The target is a bacterial protein containing a DUF3303 domain. Its binding site spans a helical region and the neighbouring strands, and the binder is a nanobody (VHH) of 117 residues.

Target sequence: MRFITTFKKTKECSFGSWLKLVDDLKPHMQKNGLKLIVATETEDGTRIYDIAEAETMEGITAFMSDPEVIRMRQEAGVDTDSQEVVSAVSEYHIFQN

Starting nanobody: EVQLVESGGGLVQPGGSLTLSCAASGFDINAIINAWYRQAPGKKRELVAYITPGGSTSYMKSVKGRFTISRDNAKNSVYLQMNSLRAEDTAVYYCAALDFGGGDLYWGQGTLVTVSS

Backbone model:
Amino acid sequence: MRFITTFKKTKECSFGSWLKLVDDLKPHMQKNGLKLIVATETEDGTRIYDIAEAETMEGITAFMSDPEVIRMRQEAGVDTDSQEVVSAVSEYHIFQN
Amino acid sequence: EVQLVESGGGLVQPGGSLTLSCAASGFDINAIINAWYRQAPGKKRELVAYITPGGSTSYMKSVKGRFTISRDNAKNSVYLQMNSLRAEDTAVYYCAALDFGGGDLYWGQGTLVTVSS
């Protein structure tokens, strides 16, 4: 399963700080069959869009409902209630220019 | 309380058609991912199809072109139209709802589909 997803964060949570959070979350994502492919931040610094992959819906629920994951994301400045799916997607490509 | 109730299962001949319904209560189905899963005897439960809040859909390879997932927001219901049914489609079919933001996953009780001559 592959999705474009989005969520809000505080401006004080820089993109670099968010990338640090993603790195800290990596064991939790791997345990639940999740990975991030690409991410970007809106110009105002308040929203992330990403392409995410999940092996199962159960892995999504286990990750998103894990109290430790929720705490880590909220402490970094993520609005965990703002998480949403923009679209299901089939293909992606990363250009090396 | 969130509830999902499947209906429309039954016995059908190969090549036949069947429509499954999933009536949702306790939440708004246009804000979540809705899915159909199935489980054949002695097999793992497998994802058949899903529909996102924005209306994008995905299907497992073996049902693509034969099955159609749809949503009727006015009836708070999700449907699976199954055409060109095969013996291997025999399973208990489950409606599932994923609140992506909250990480909650809800299941219905299942409806049996038997494809046999």
């Amino acid at each position: 399963m592959r999705f474009i997803t989005t969520f809000k964060k505080t401006k004080e949570c820089s993109f670099g700080s968010w990338l640090k959070l993603v790195d800290d979350l990596k064991p939790h994502m791997q345990k639940n069959g999740l990975k991030l492919i690409v991410a970007t931040e809106t110009e105002d610094g308040t929203r992330i869009y990403d392409i995410a992959e999940a092996e199962t819906m159960e892995g999504i629920t286990a990750f998103m409902s894990d109290p430790e994951v929720i705490r880590m994301r909220q402490e970094a400045g993520v609005d965990t209630d703002s998480q949403e799916v923009v679209s299901a997607v089939s293909e992606y490509h990363i250009f090396q220019n | 309380e969130v509830q999902l109730v499947e209906s429309g299962g039954g016995l059908v001949q190969p090549g036949g058609s069947l429509t499954l319904s999933c009536a949702a209560s306790g939440f708004d189905i246009n804000a979540i991912i809705n899915a159909w899963y199935r489980q054949a005897p002695g097999k793992k439960r497998e994802l058949v199809a899903y529909i996102t809040p924005g209306g994008s859909t995905s299907y497992m390879k073996s049902v693509k072109g034969r099955f159609t997932i749809s949503r009727d927001n006015a009836k708070n219901s999700v449907y699976l139209q199954m055409n060109s049914l095969r013996a291997e489609d025999t399973a208990v079919y489950y409606c599932a709802a994923l609140d992506f933001g909250g990480g909650d996953l809800y299941w219905g009780q299942g409806t049996l589909v038997t494809v046999s001559s």

All structures and outcomes here come from computation, with nothing measured by experiment. Numbering is sequential along each chain and follows no antibody scheme.

On the helical side, target M57 lies among binder A35, Y37, Y50, L98 and L105, while target E58 forms a salt bridge with binder R45. On the strand side, binder I33 and T52 meet target F3 and V85. Binder F100 reaches both regions. Every replacement is in the nanobody, and each variant is built on the best design so far and compared with it.

The first variant combines A35V in CDR1 with S56Y in CDR2. A35 rests against target M57, and S56 hydrogen bonds to the backbone of target A88. The pair is predicted to bind worse and is dropped. No reliable bound structure emerges. Both side chains grow, so crowding is plausible, but either could be responsible.

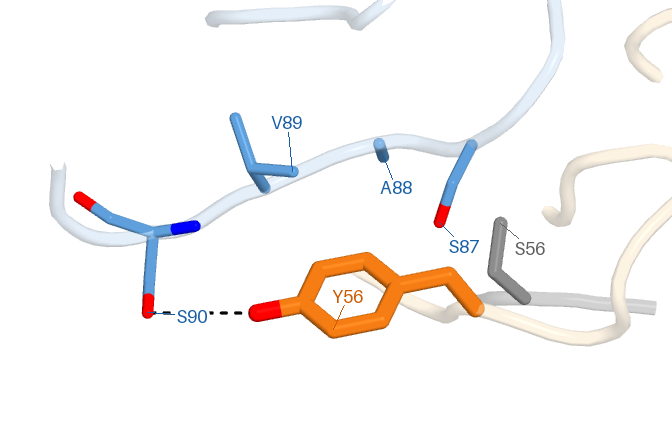
S56Y beside target S87, A88, V89 and S90, with the old side chain in gray, the new one in orange and target residues in blue. Dashes in these pictures mark polar contacts in a single prediction; a bond that most other predictions lack is treated as absent in the text.

G102K puts a long, positively charged side chain on a CDR3 glycine that only grazes target M64 and S65. It is predicted to boost binding greatly and is carried forward. The lysine also merely grazes those residues, while binder F100 gains target F3 and loses E84, and binder I33 loses target V85. The lysine's own contacts do not explain the gain; giving up a flexible glycine may favor a useful loop shape.

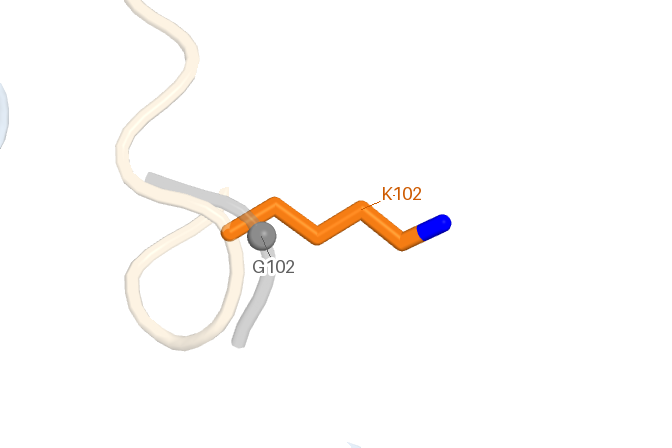
G102K, with no target residue close enough to be drawn.

Next, S56A accompanies F100V. S56 now hydrogen bonds to target S87 as well as the A88 backbone, and the F100 ring in CDR3 touches target F3, T5, I60, Q83 and V85. This variant ranks far lower. The alanine touches target A88 without the hydrogen bonds, and the valine retains only target V85. Losing the ring's broad nonpolar coverage is a likely cost, although the two effects cannot be separated.

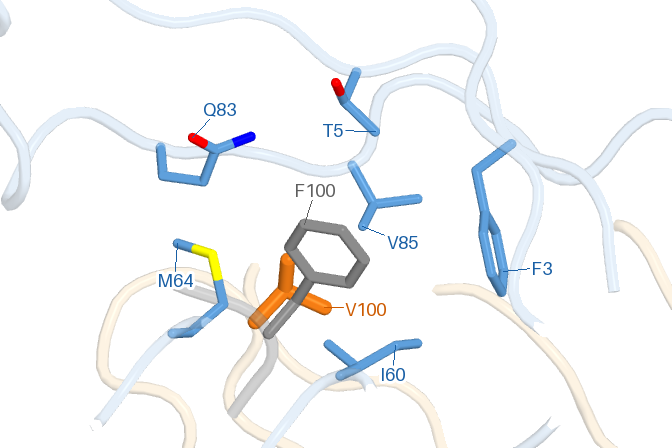
F100V with target F3, T5, I60, M64, Q83 and V85.

I33W swaps the CDR1 isoleucine lying against target F3 for tryptophan. The result is expected to be a much weaker binder, and it cannot be placed on the target with confidence. The double ring probably needs more room than this spot offers.

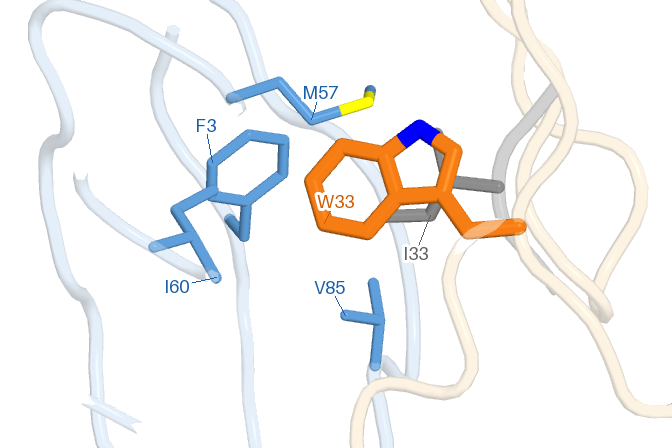
I33W with target F3, M57, I60 and V85.

In CDR3, L105 lies across target M57, E58 and T61, and L105Q gives it a polar amide. The replacement is expected to reduce affinity. Glutamine hydrogen bonds to target T61 but leaves M57 and E58. Binder A35 and Y37 also lose target M57, although binder N30 and I33 gain contacts. The new hydrogen bonding apparently cannot make up for disturbing the nonpolar cluster around the methionine.

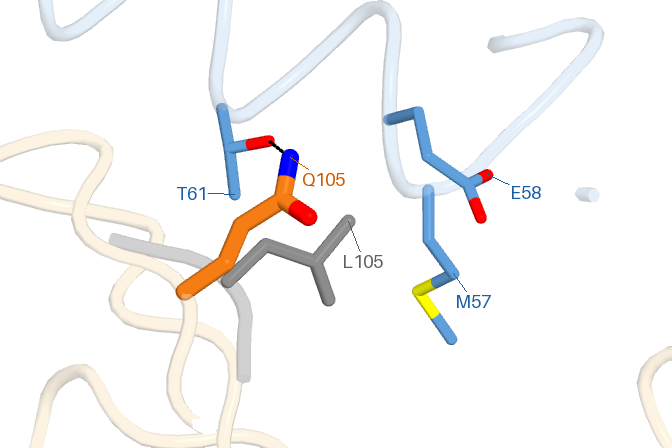
L105Q with target M57, E58 and T61.

S58N alters a CDR2 serine that has no steady partner on the target. The variant ranks lower. The asparagine just brushes target V89, and binder I33, S56 and F100 gain contacts, so the contacts leave the decline unexplained.

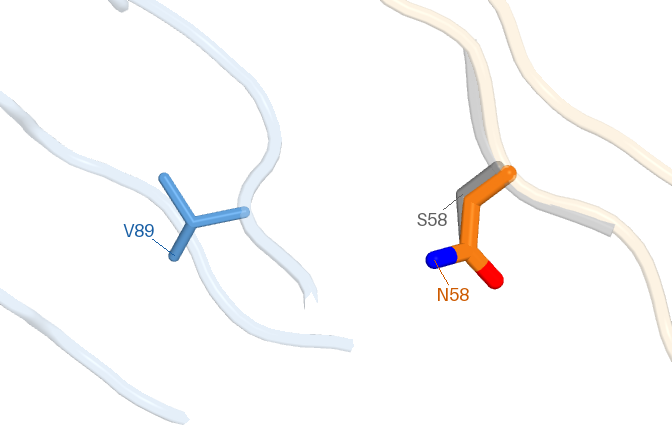
S58N near target V89.

A35W puts an indole ring where alanine's methyl group meets target M57. It is predicted to diminish binding sharply, and the model yields no dependable complex. Since other binder side chains already surround that methionine, position 35 probably has space only for something small.

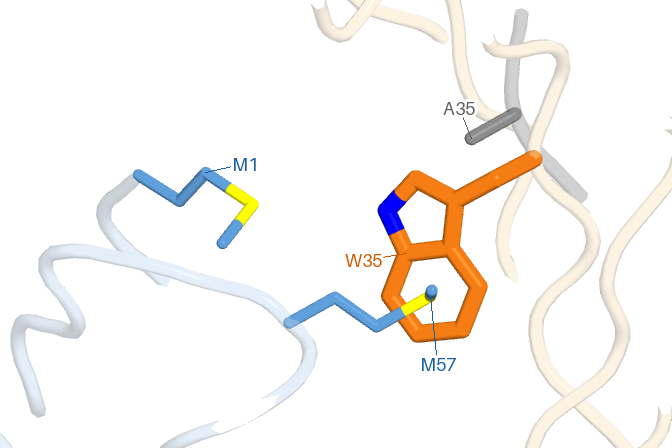
A35W with target M1 and M57.

With S56W, tryptophan takes the place of the serine that hydrogen bonds to target S87 and the A88 backbone. Predicted binding is far worse. The ring touches target A88, but the hydrogen bonds disappear, and binder L47, Y50 and T52 lose target M1, A88 and V85, respectively. Losses this widespread suggest that the bulk pushes the neighbouring binder surface off the strands.

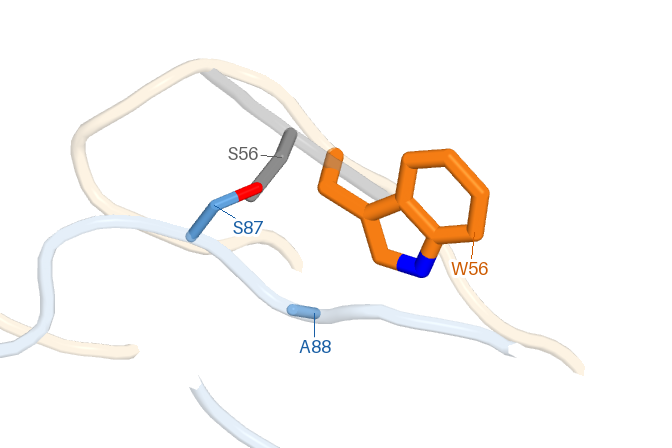
S56W with target S87 and A88.

G103K changes a CDR3 glycine whose backbone hydrogen bonds to target T61. This variant is expected to be a weaker binder. The lysine reaches target M64 and S65 and forms a salt bridge with target D81, while binder F100 loses target F3 and T5 and gains M64. The loop may shift to accommodate the lysine, drawing the ring away from the strands. A new salt bridge must be weighed against what moves to allow it.

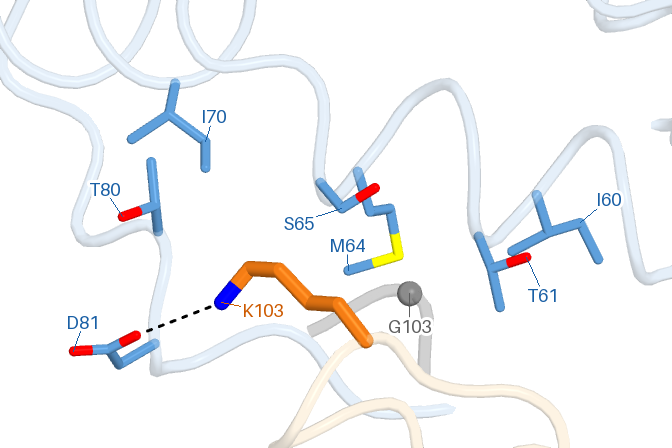
G103K with target residues including T61, M64, S65 and D81.

N34L and T52V come together. N34 in CDR1 has no steady target contact, whereas T52 in CDR2 touches target F3, V85 and A88. The pair is expected to enhance affinity, and both replacements join G102K in the best design so far. V52 keeps the threonine's partners and adds target S87, binder F100 gains target M64, and L34 stays off the interface. Valine has threonine's shape with a methyl in place of the hydroxyl, which may suit this largely nonpolar patch. An indirect contribution from L34 is also possible.

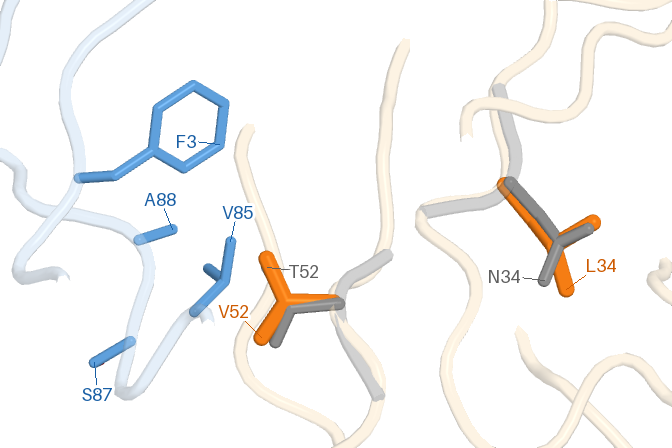
T52V and N34L with target F3, V85, S87 and A88.

Another pair is G54S, at a CDR2 glycine without a steady target partner, and D104L, at a CDR3 aspartate that skims target T61. Predicted binding is about the same, and neither is kept. The serine hydrogen bonds to the backbone of target V86, and the leucine stays marginal. Meanwhile, binder V52 loses target A88 and binder G103 loses its bond to target T61, so gains and losses may cancel.

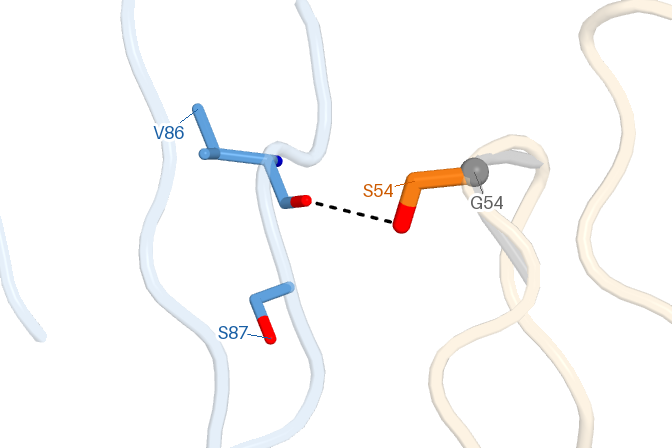
G54S with target V86 and S87.

S56V removes the hydroxyl from the serine bonded to target S87 and the A88 backbone. The variant ranks about level, and serine stays. Valine rests against target A88 without those bonds, binder Y50 gains target M57, and binder G103 loses its bond to target T61. Set beside the tryptophan result, this suggests that compact size matters more at position 56 than hydrogen bonding.

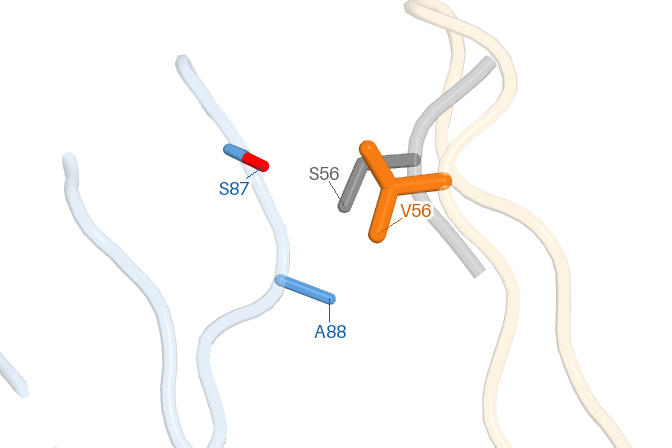
S56V with target S87 and A88.

G101A adds a methyl group to a CDR3 glycine at the fringe of target M64 and Q83. Expected affinity is essentially unchanged, so the glycine remains. Alanine makes firmer contact with target Q83, perhaps offset by the loss of binder G103's bond to target T61.

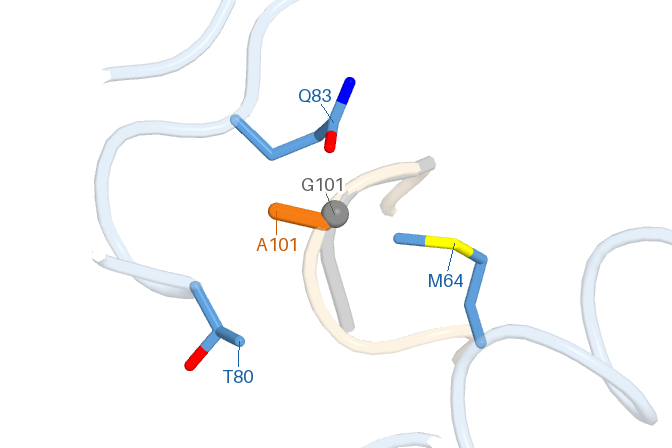
G101A with target M64, T80 and Q83.

I32F places an aromatic ring at a CDR1 position with no steady target contact. This variant is predicted to bind better and becomes the best design so far. The phenylalanine has no steady target partner either, and the other contacts are unchanged, so they offer no explanation. An effect on the shape of CDR1 is one possibility.

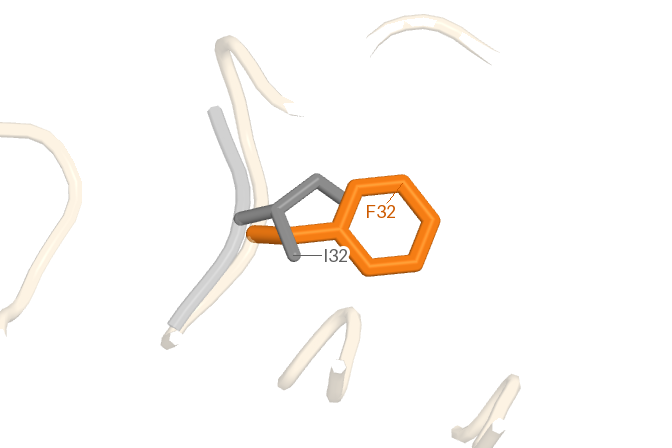
I32F, with no target residue near enough to be shown.

I33Y is paired with S58E. Binder I33 touches target F3, and binder S58 now lightly brushes target A88. Together they are expected to reduce affinity greatly. Tyrosine contacts target F3 and V85 while binder V52 loses both, and the new glutamate finds no steady partner. The ring may displace V52, which would fit the tryptophan result at position 33. However, the earlier replacement of binder S58 also ranks lower, so the glutamate may share the blame.

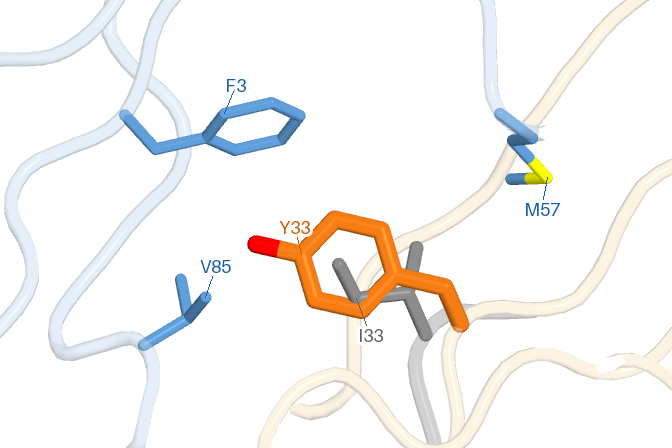
I33Y with target F3, M57 and V85.

D28T removes a negative charge from a CDR1 position that makes no lasting contact with the target. The ranking hardly moves, and the aspartate is retained. Threonine also stays clear of the target, probably explaining the indifference.

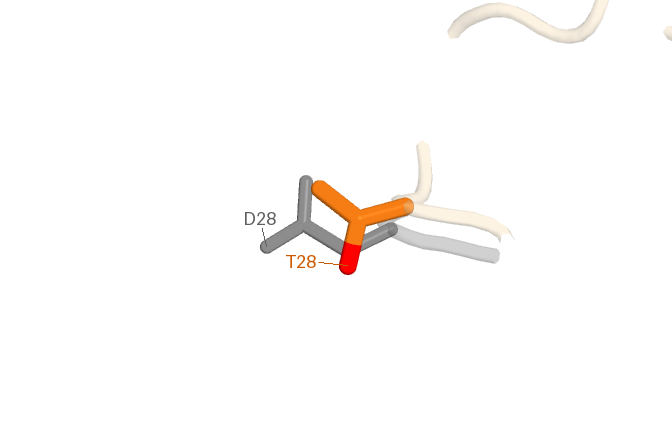
D28T, with no target residue within drawing distance.

S56T is combined with F100V. The serine bonds to target S87 and the A88 backbone, and the phenylalanine spans target F3, T5, I60, Q83 and V85. The combination is predicted to diminish binding. Threonine preserves the hydrogen bonds, but valine reaches only target I60 and V85. This points toward the missing ring as the main cost, although F100V is not tested alone.

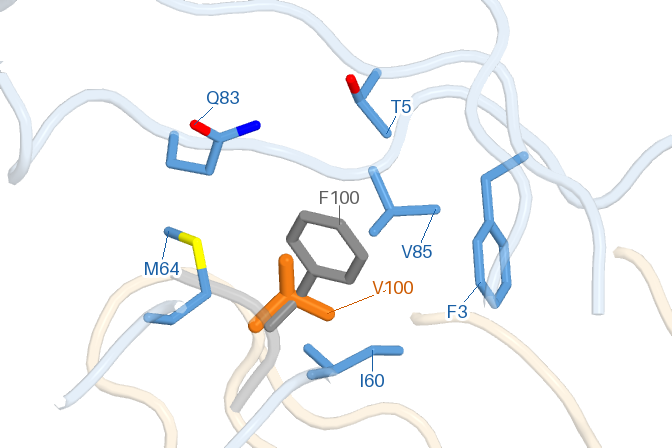
F100V shown with target F3, T5, I60, M64, Q83 and V85.

G101A returns, now in the design carrying F32, where the glycine still only skirts target M64 and Q83. Predicted binding again stays about the same, and the replacement is left out. Alanine contacts target Q83, while binder L105 loses target T61. The position seems to tolerate a methyl group without profiting from it.

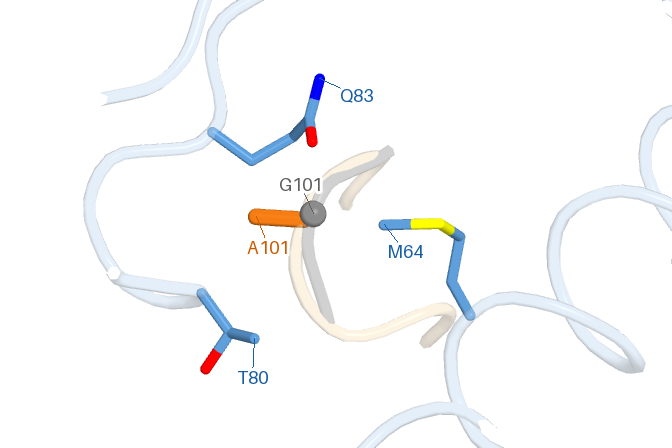
G101A shown with target M64, T80 and Q83.

The best design overall carries I32F, N34L, T52V and G102K. It is predicted to bind far better than the starting nanobody, and its interface is modelled with confidence.

Final nanobody: EVQLVESGGGLVQPGGSLTLSCAASGFDINAFILAWYRQAPGKKRELVAYIVPGGSTSYMKSVKGRFTISRDNAKNSVYLQMNSLRAEDTAVYYCAALDFGKGDLYWGQGTLVTVSS

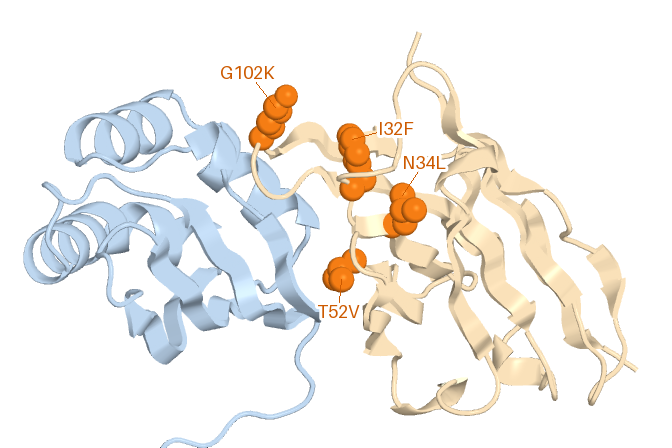
The whole final complex, with the target in pale blue, the binder in pale orange and the side chains that differ from the start as orange spheres.

For this target, the predictions favor a closely fitted, mostly nonpolar surface covering both helix and strands. Target M57 is enclosed by a small binder A35 together with Y37, A96, L98, L105 and W107, with binder R45 pairing with target E58 alongside. On the strands, the favored arrangement has medium aliphatic side chains at binder positions 33 and 52 against target F3, with binder L47 and Y50 covering target M1. An aromatic F100 links the two regions. Binder position 56 is best kept compact: serine supplies hydrogen bonds, but valine does about as well.

Around this core, the predictions favor lysine at binder position 102, phenylalanine at 32, and leucine at 34 in company with V52, although K102, F32 and L34 have little or no direct contact with the target. They disfavor large rings at binder positions 33, 35 and 56, glutamine at 105, lysine at 103, asparagine at 58 and, probably, a smaller side chain at 100. An added hydrogen bond or salt bridge is not expected to pay when it disturbs the nonpolar contacts around target M57 or F3.